Designing a minibinder against a MOSC domain-containing protein

The site on this MOSC domain-containing protein from Alphaproteobacteria posed a problem of mixed chemistry. Its loops and short helices placed aromatic rings, prolines and a methionine among many lysines and arginines and several acidic residues. A binder had to cover the nonpolar groups without leaving nearby charges buried and unpaired. Every structure and outcome described here was predicted, and none was measured.

Target sequence: MGILLGIARHAFPKAPMELIDRAVVTCEEGIHGDYRGAMKRKPYKRQMTLIERSDWAAALAEIGESIGWEERRSNLLIDQFDLPQVPGTLLRIGADVVLEITRETDPCERMEALAPGLKAALLPDWRGGACAMVRQGGVIAVGDQIRIEETWTSPSERSTTSAMSTAAASSFARI

Starting binder, 81 residues: EVERLARALEEGDDPEEFELVRSMVRDEEFADFFQERYEEEFGVGEDVDDDQKFDSFYEQAIVEFFEYEERQGLGRFRFRR

In silico complex, binder last:
Amino acid sequence: MGILLGIARHAFPKAPMELIDRAVVTCEEGIHGDYRGAMKRKPYKRQMTLIERSDWAAALAEIGESIGWEERRSNLLIDQFDLPQVPGTLLRIGADVVLEITRETDPCERMEALAPGLKAALLPDWRGGACAMVRQGGVIAVGDQIRIEETWTSPSERSTTSAMSTAAASSFARI
Amino acid sequence: EVERLARALEEGDDPEEFELVRSMVRDEEFADFFQERYEEEFGVGEDVDDDQKFDSFYEQAIVEFFEYEERQGLGRFRFRR
């Protein structure tokens, strides 16, 4: 089981990163208040970004630096979790939020500006993190569990299928 | 006004400037404006992977929306001074 260790957002590209303990997440906006998540038209594969604490730490160790994860400008810091490097992977965070991993978050020249060699150190094994889009909204909080969702059905499909299955079962049991 | 907006986008550390930009980017008309500009620049359904390119475009759209609002005389987004 992974753990959500940090949540960050920023209102526009160079706004200060805001570290928050809880966030509302929607399919329409990603993390509420974050500028990257508010695209209205689909597909948008970079609604949210995640980085593993171990990957960030490994990159810093290679270049001998100490830089806070918020300088990577990712939305989510995840811990105790080895994210599969497979687009399409579904993650459940807490009770309700489901994210679909869409691709690696490529490090850019901004990372090299932070420290020489940081861009290169972030390239191996998706150390720079992953992009995701929101498949199911809800509320997330620091400390929430993170797991791979092996079988997931969208809320609309699940409600329809579950209601039919439940109604049929209830009818038999009542007879 | 535009020069002050450009500083706000670059630094974001003055509370009044921050809140103005924040209110603009949360505005429903800005969201529509941005989507139309994005599709015009990059194509319908395109997903720009380059963060620097995306951010530069986003900041440009903020400035253009601010200028549009001023030309329309709407008064919704202006610095107090």

In the starting model, binder helices 1 and 2 met the target loop containing F12 and K14, while helix 3 ran along target M39, K40 and R41. The following binder loop reached target K45 and R103, and helix 4 lay against target P13, Y35 and R36. Each round was compared with the parent sequence, meaning the best design up to that point. All mutations were in the binder.

Round 1. E39Y in helix 3 was combined with D55L in helix 4, and predicted affinity decreased sharply. In the parent, E39 had formed a salt bridge with target R41, while D55 had paired with target R110 and hydrogen-bonded to target Y35. The variant could not be placed reliably on the target. Removing carboxylates that faced arginines was a plausible cause, although neither mutation was tested alone.

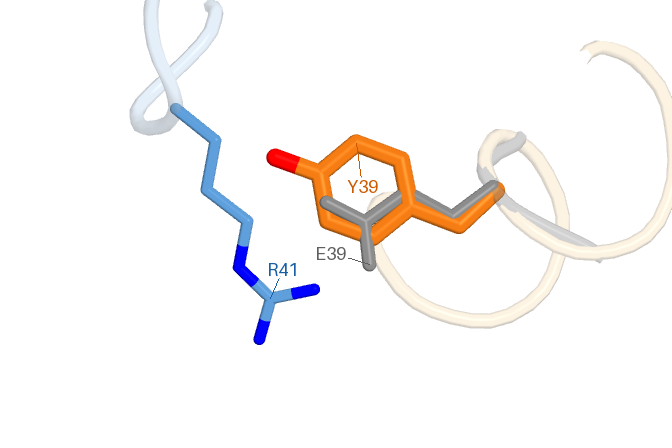
E39Y near target R41, with the variant laid onto the parent's pose, the old side chain gray, the new one orange and the target blue. Only one of the repeated predictions is pictured each time, with dashes for its possible hydrogen bonds; the text goes by what most predictions agree on, which may be fewer bonds.

Round 2. With V21I in helix 2 and E39D in helix 3, the binder was predicted to bind more tightly. I21 rested against target F12 as valine had, and its extra carbon may have filled that nonpolar contact better. The shorter D39 gave up packing against target R41 but kept the salt bridge, and binder Q35 gained a hydrogen bond to that arginine's backbone. Both mutations entered the parent sequence.

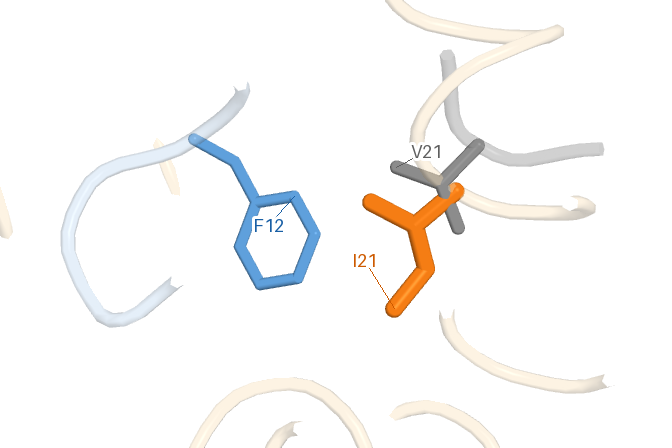
V21I beside target F12.

Round 3. The loop mutation V44E and the helix 4 mutation E59Y had a strongly negative predicted effect. V44 had packed against target R41, which E44 only grazed. Y59 lay against target P13, as glutamate had, and also reached K14. Elsewhere, binder R22 gained a salt bridge with target E18, and binder D47 lost its bridge to target R103. Losing valine's nonpolar contact may have outweighed the additions, and the parent was kept.

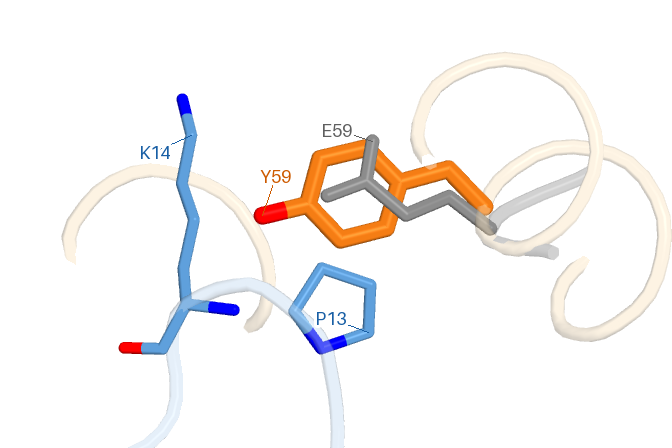
E59Y with target P13 and K14.

Round 4. A31R in helix 3 was paired with D47E in the loop, and predicted affinity increased. Alanine had simply touched target K40. R31 kept that contact despite the like charges, while adding a salt bridge to target E29 and a hydrogen bond to the backbone of target G37. E47 exchanged the bridge to target R103 for packing against target Y44 and K45 and a further backbone hydrogen bond at R46. Greater reach may have helped at either position, and both mutations were carried forward.

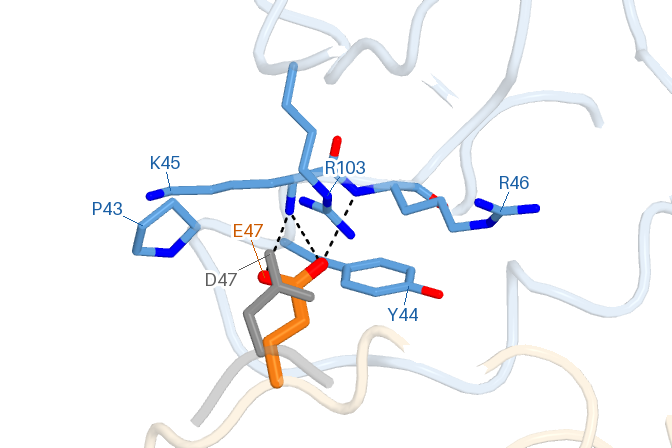
D47E among target P43, Y44, K45, R46 and R103.

Round 5. F30L and Q35M, both in helix 3, gave a variant predicted to bind far more weakly. F30 had only brushed target A38, whereas Q35 had hydrogen-bonded to the backbone of target K40 and R41. No dependable model of the complex emerged, and the pair was dropped. Methionine cannot reproduce an amide's hydrogen bonds, which offered one explanation, but F30 might also have supported the binder's own fold.

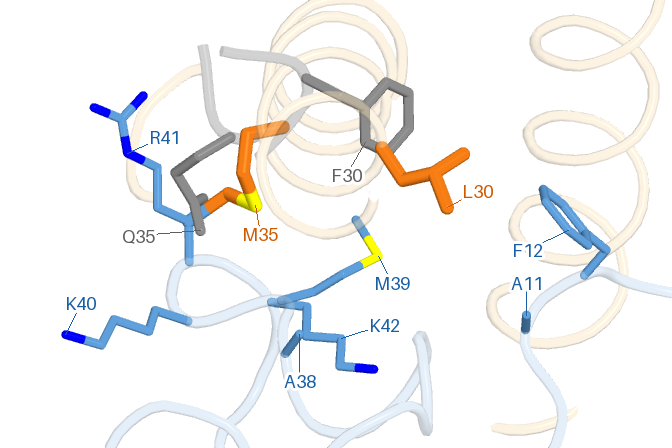
Q35M and F30L with target A11, F12 and the stretch from A38 to K42.

Round 6. L9E in helix 1 and R26H in helix 2 left predicted affinity essentially unchanged. E9 still touched target F12. H26 lay against target G33, relieving the close approach of binder R26 to the similarly charged target R9. That relief may have been minor, or offset by placing an acid beside an aromatic ring. Neither mutation was retained.

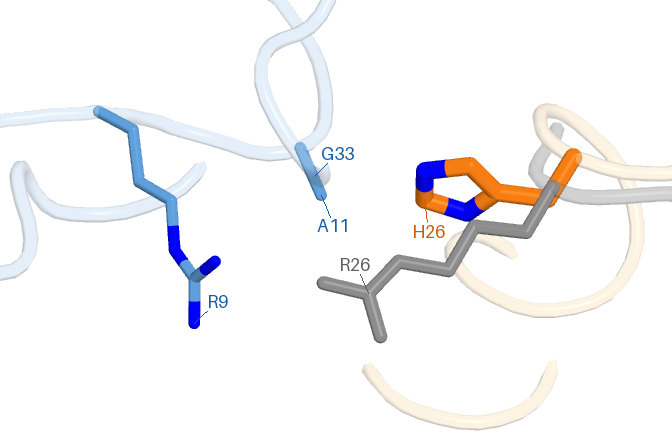
R26H near target R9, A11 and G33.

Round 7. E10D in helix 1 and D32E in helix 3 had a roughly neutral predicted effect. D10 kept the salt bridge to target K14 but lost the packing, while E32 packed against target K40 in place of a salt bridge. Neighbouring contacts were both gained and lost, so the changes may have cancelled. The parent sequence stood.

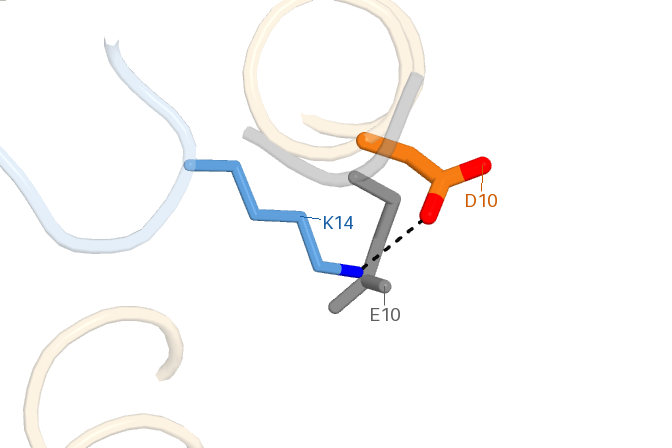
E10D beside target K14.

Round 8. When E10W in helix 1 was joined by G45W in the loop, predicted affinity fell steeply. E10 had paired with target K14, and G45 had made only glancing contact with target R41. The variant had no reliable binding geometry and was discarded. The loss of an ion pair could have contributed, as could a bulky ring where glycine had allowed the loop to bend.

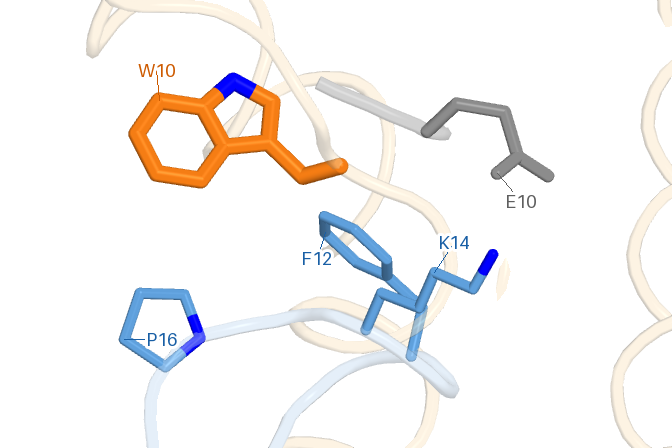
E10W near target F12, K14 and P16, with the variant laid onto the parent's pose.

Round 9. F30L in helix 3 was tried with D51L in helix 4, and the predicted effect was strongly negative. D51 had bridged target R36 and R46, whose positive charges leucine could not balance. The complex could not be modelled with confidence, and the parent was kept. Because F30L also appeared in round 5, the decrease could not be assigned to D51L alone.

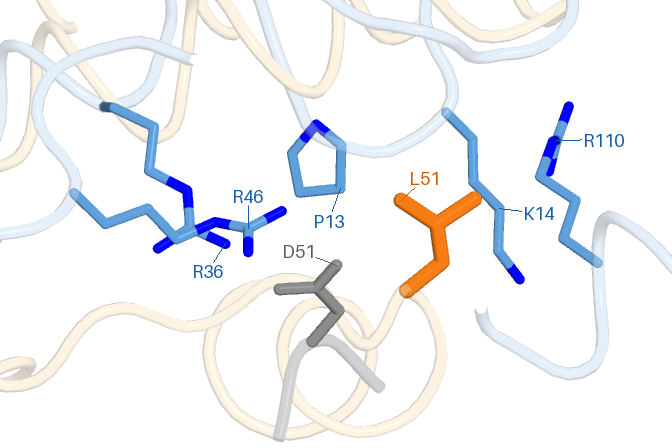
D51L among target P13, K14, R36, R46 and R110, with the variant laid onto the parent's pose.

Round 10. The loop mutations D49R and L74R increased predicted affinity. D49 had formed a salt bridge with target R103. R49 paired with target D106 instead, while still lying against the now like-charged R103. Binder Q52 gained contact with target C108, and binder R31 with target A38, although binder E47 lost its backbone hydrogen bonds. Position 74 had no persistent target contact before or after, but an indirect contribution remained possible. Both arginines joined the parent sequence.

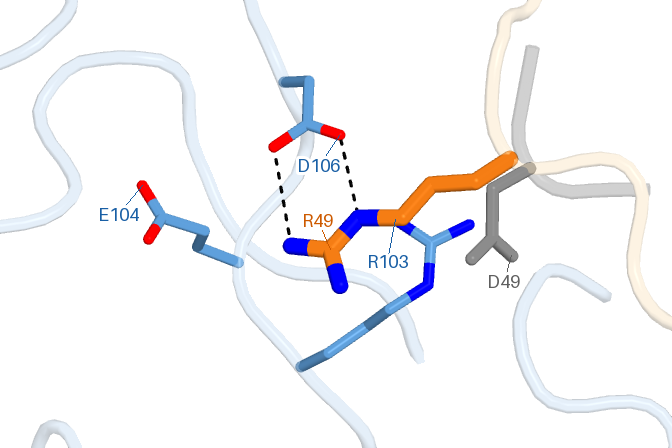
D49R with target R103, E104 and D106.

Round 11. A variant carrying I21L in helix 2 and Y58W in helix 4 was predicted to bind much more weakly. I21 had rested on target F12, and Y58 had fitted against target P13, Y35 and A38 while hydrogen-bonding to the Y35 backbone. The binder shifted, and neither new side chain held a lasting contact. Since both substitutions broadly preserved chemical class, altered shape or the missing hydroxyl probably mattered. Neither was adopted.

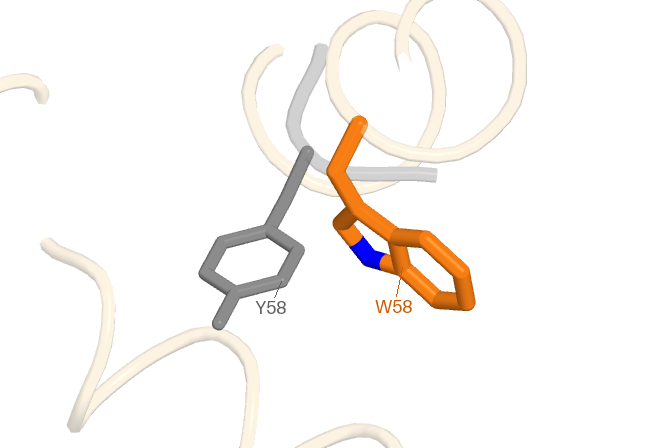
Y58W with the parent laid onto the variant's pose and no target residue near enough to draw.

Round 12. E47D and R49K, in the loop before helix 4, made no appreciable difference to predicted affinity. D47 preserved the packing against target K45 and the salt bridge to target R103 that E47 made in this parent. K49 touched R103 but no longer paired with target D106, suggesting that this bridge was dispensable. The parent was unchanged.

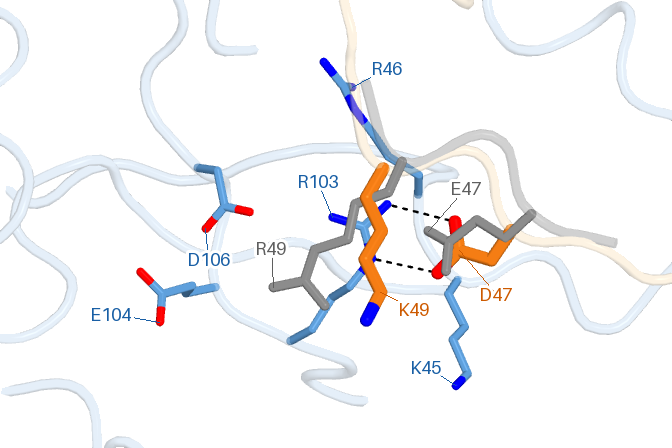
E47D and R49K with target K45, R46, R103, E104 and D106.

Round 13. F34N in helix 3 and R49Q in the loop produced a large decrease in predicted affinity. F34 had covered target A38 and M39, whereas the small, polar N34 scarcely reached M39. The binder moved, and its Y58 lost the hydrogen bond to the target Y35 backbone. Q49 packed against target R103 much as the tolerated lysine had, so losing the phenyl ring was the likelier cause. The pair was set aside.

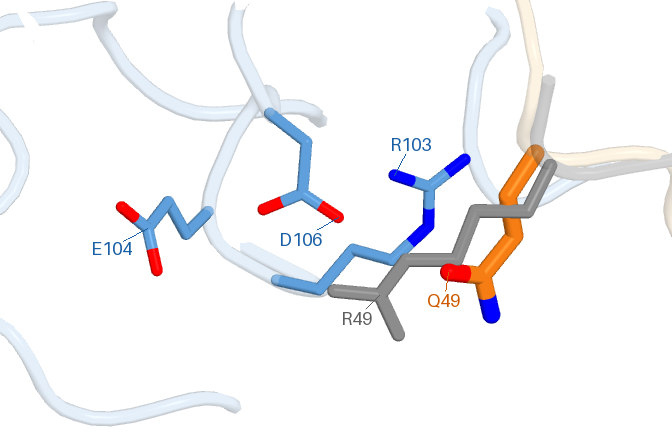
R49Q beside target R103, E104 and D106.

Round 14. With R49E in the loop and F54Y in helix 4, the binder was predicted to bind about as tightly as before. Y54 kept phenylalanine's contacts with target Y35, R36 and M39, so there appeared to be room for a hydroxyl. E49 lost the bridge to target D106 but still lay against R103, again suggesting little dependence on that ion pair. The parent was retained.

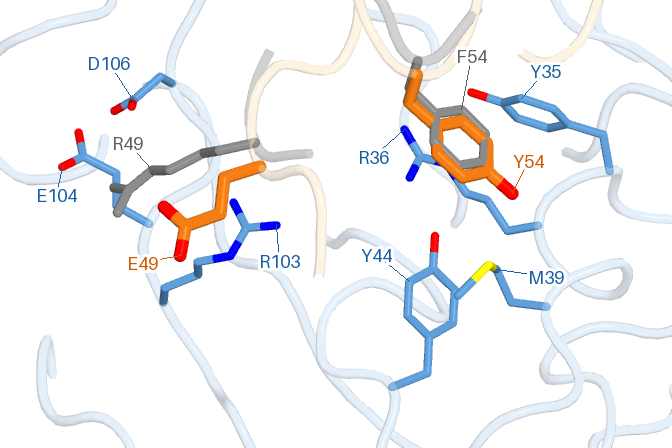
F54Y and R49E with target Y35, R36, M39, Y44, R103, E104 and D106.

Round 15. R31I in helix 3 and R49D in the loop had a negative predicted effect. I31 touched target K40 but lost arginine's salt bridge to target E29 and its packing against A38. D49 paired with target R103 in place of D106, and binder L9, F34 and Y58 each lost an interaction. Because an acid had been tolerated at position 49, R31I seemed the more probable cause, though it was not isolated. Neither mutation was kept.

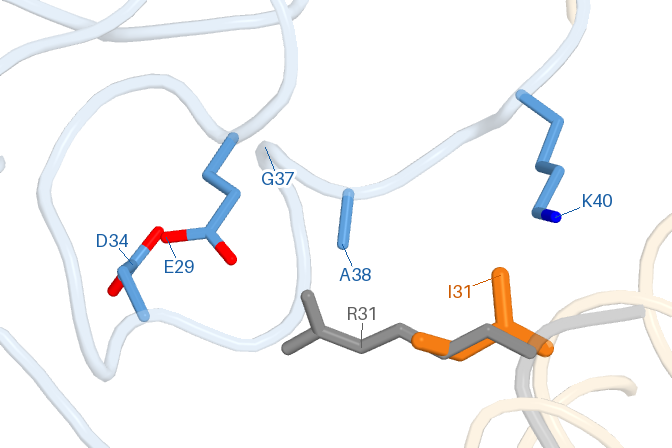
R31I among target E29, D34, G37, A38 and K40.

The best design was the parent sequence established in round 10, carrying V21I, A31R, E39D, D47E, D49R and L74R. It was predicted to bind far more tightly than the starting design, and its interface was modelled with confidence.

Final sequence: EVERLARALEEGDDPEEFELIRSMVRDEEFRDFFQERYDEEFGVGEEVRDDQKFDSFYEQAIVEFFEYEERQGRGRFRFRR

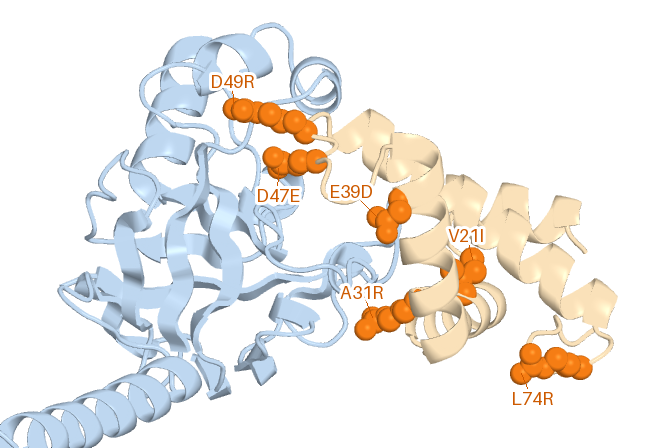
The whole final complex, with the target pale blue, the binder pale orange and the side chains that differ from the start as orange spheres.

For this target, the predictions favored closely fitted nonpolar contacts bordered by complementary charges. Binder F18 and I21 covered target F12, while aromatic side chains at binder positions 34, 54 and 58 covered target P13, Y35, A38 and M39. Around them, acids at binder positions 10, 39, 51 and 55 met target K14, R41, R36 and R46, and R110, respectively. The favored design also had an arginine at 31 to reach target E29, an amide at 35 to bond with the target backbone, and a valine at 44 against target R41. Either acid was tolerated at 10 and 47, phenylalanine or tyrosine at 54, and long side chains of either charge at 49.

Since mutations came in pairs, these individual preferences remained inferences. The predictions disfavored variants that replaced paired acids or R31 with hydrophobic residues, shrank binder F30 or F34, combined an acid at 44 with tyrosine at 59, or reshaped binder I21 and Y58 together, even with chemically similar side chains.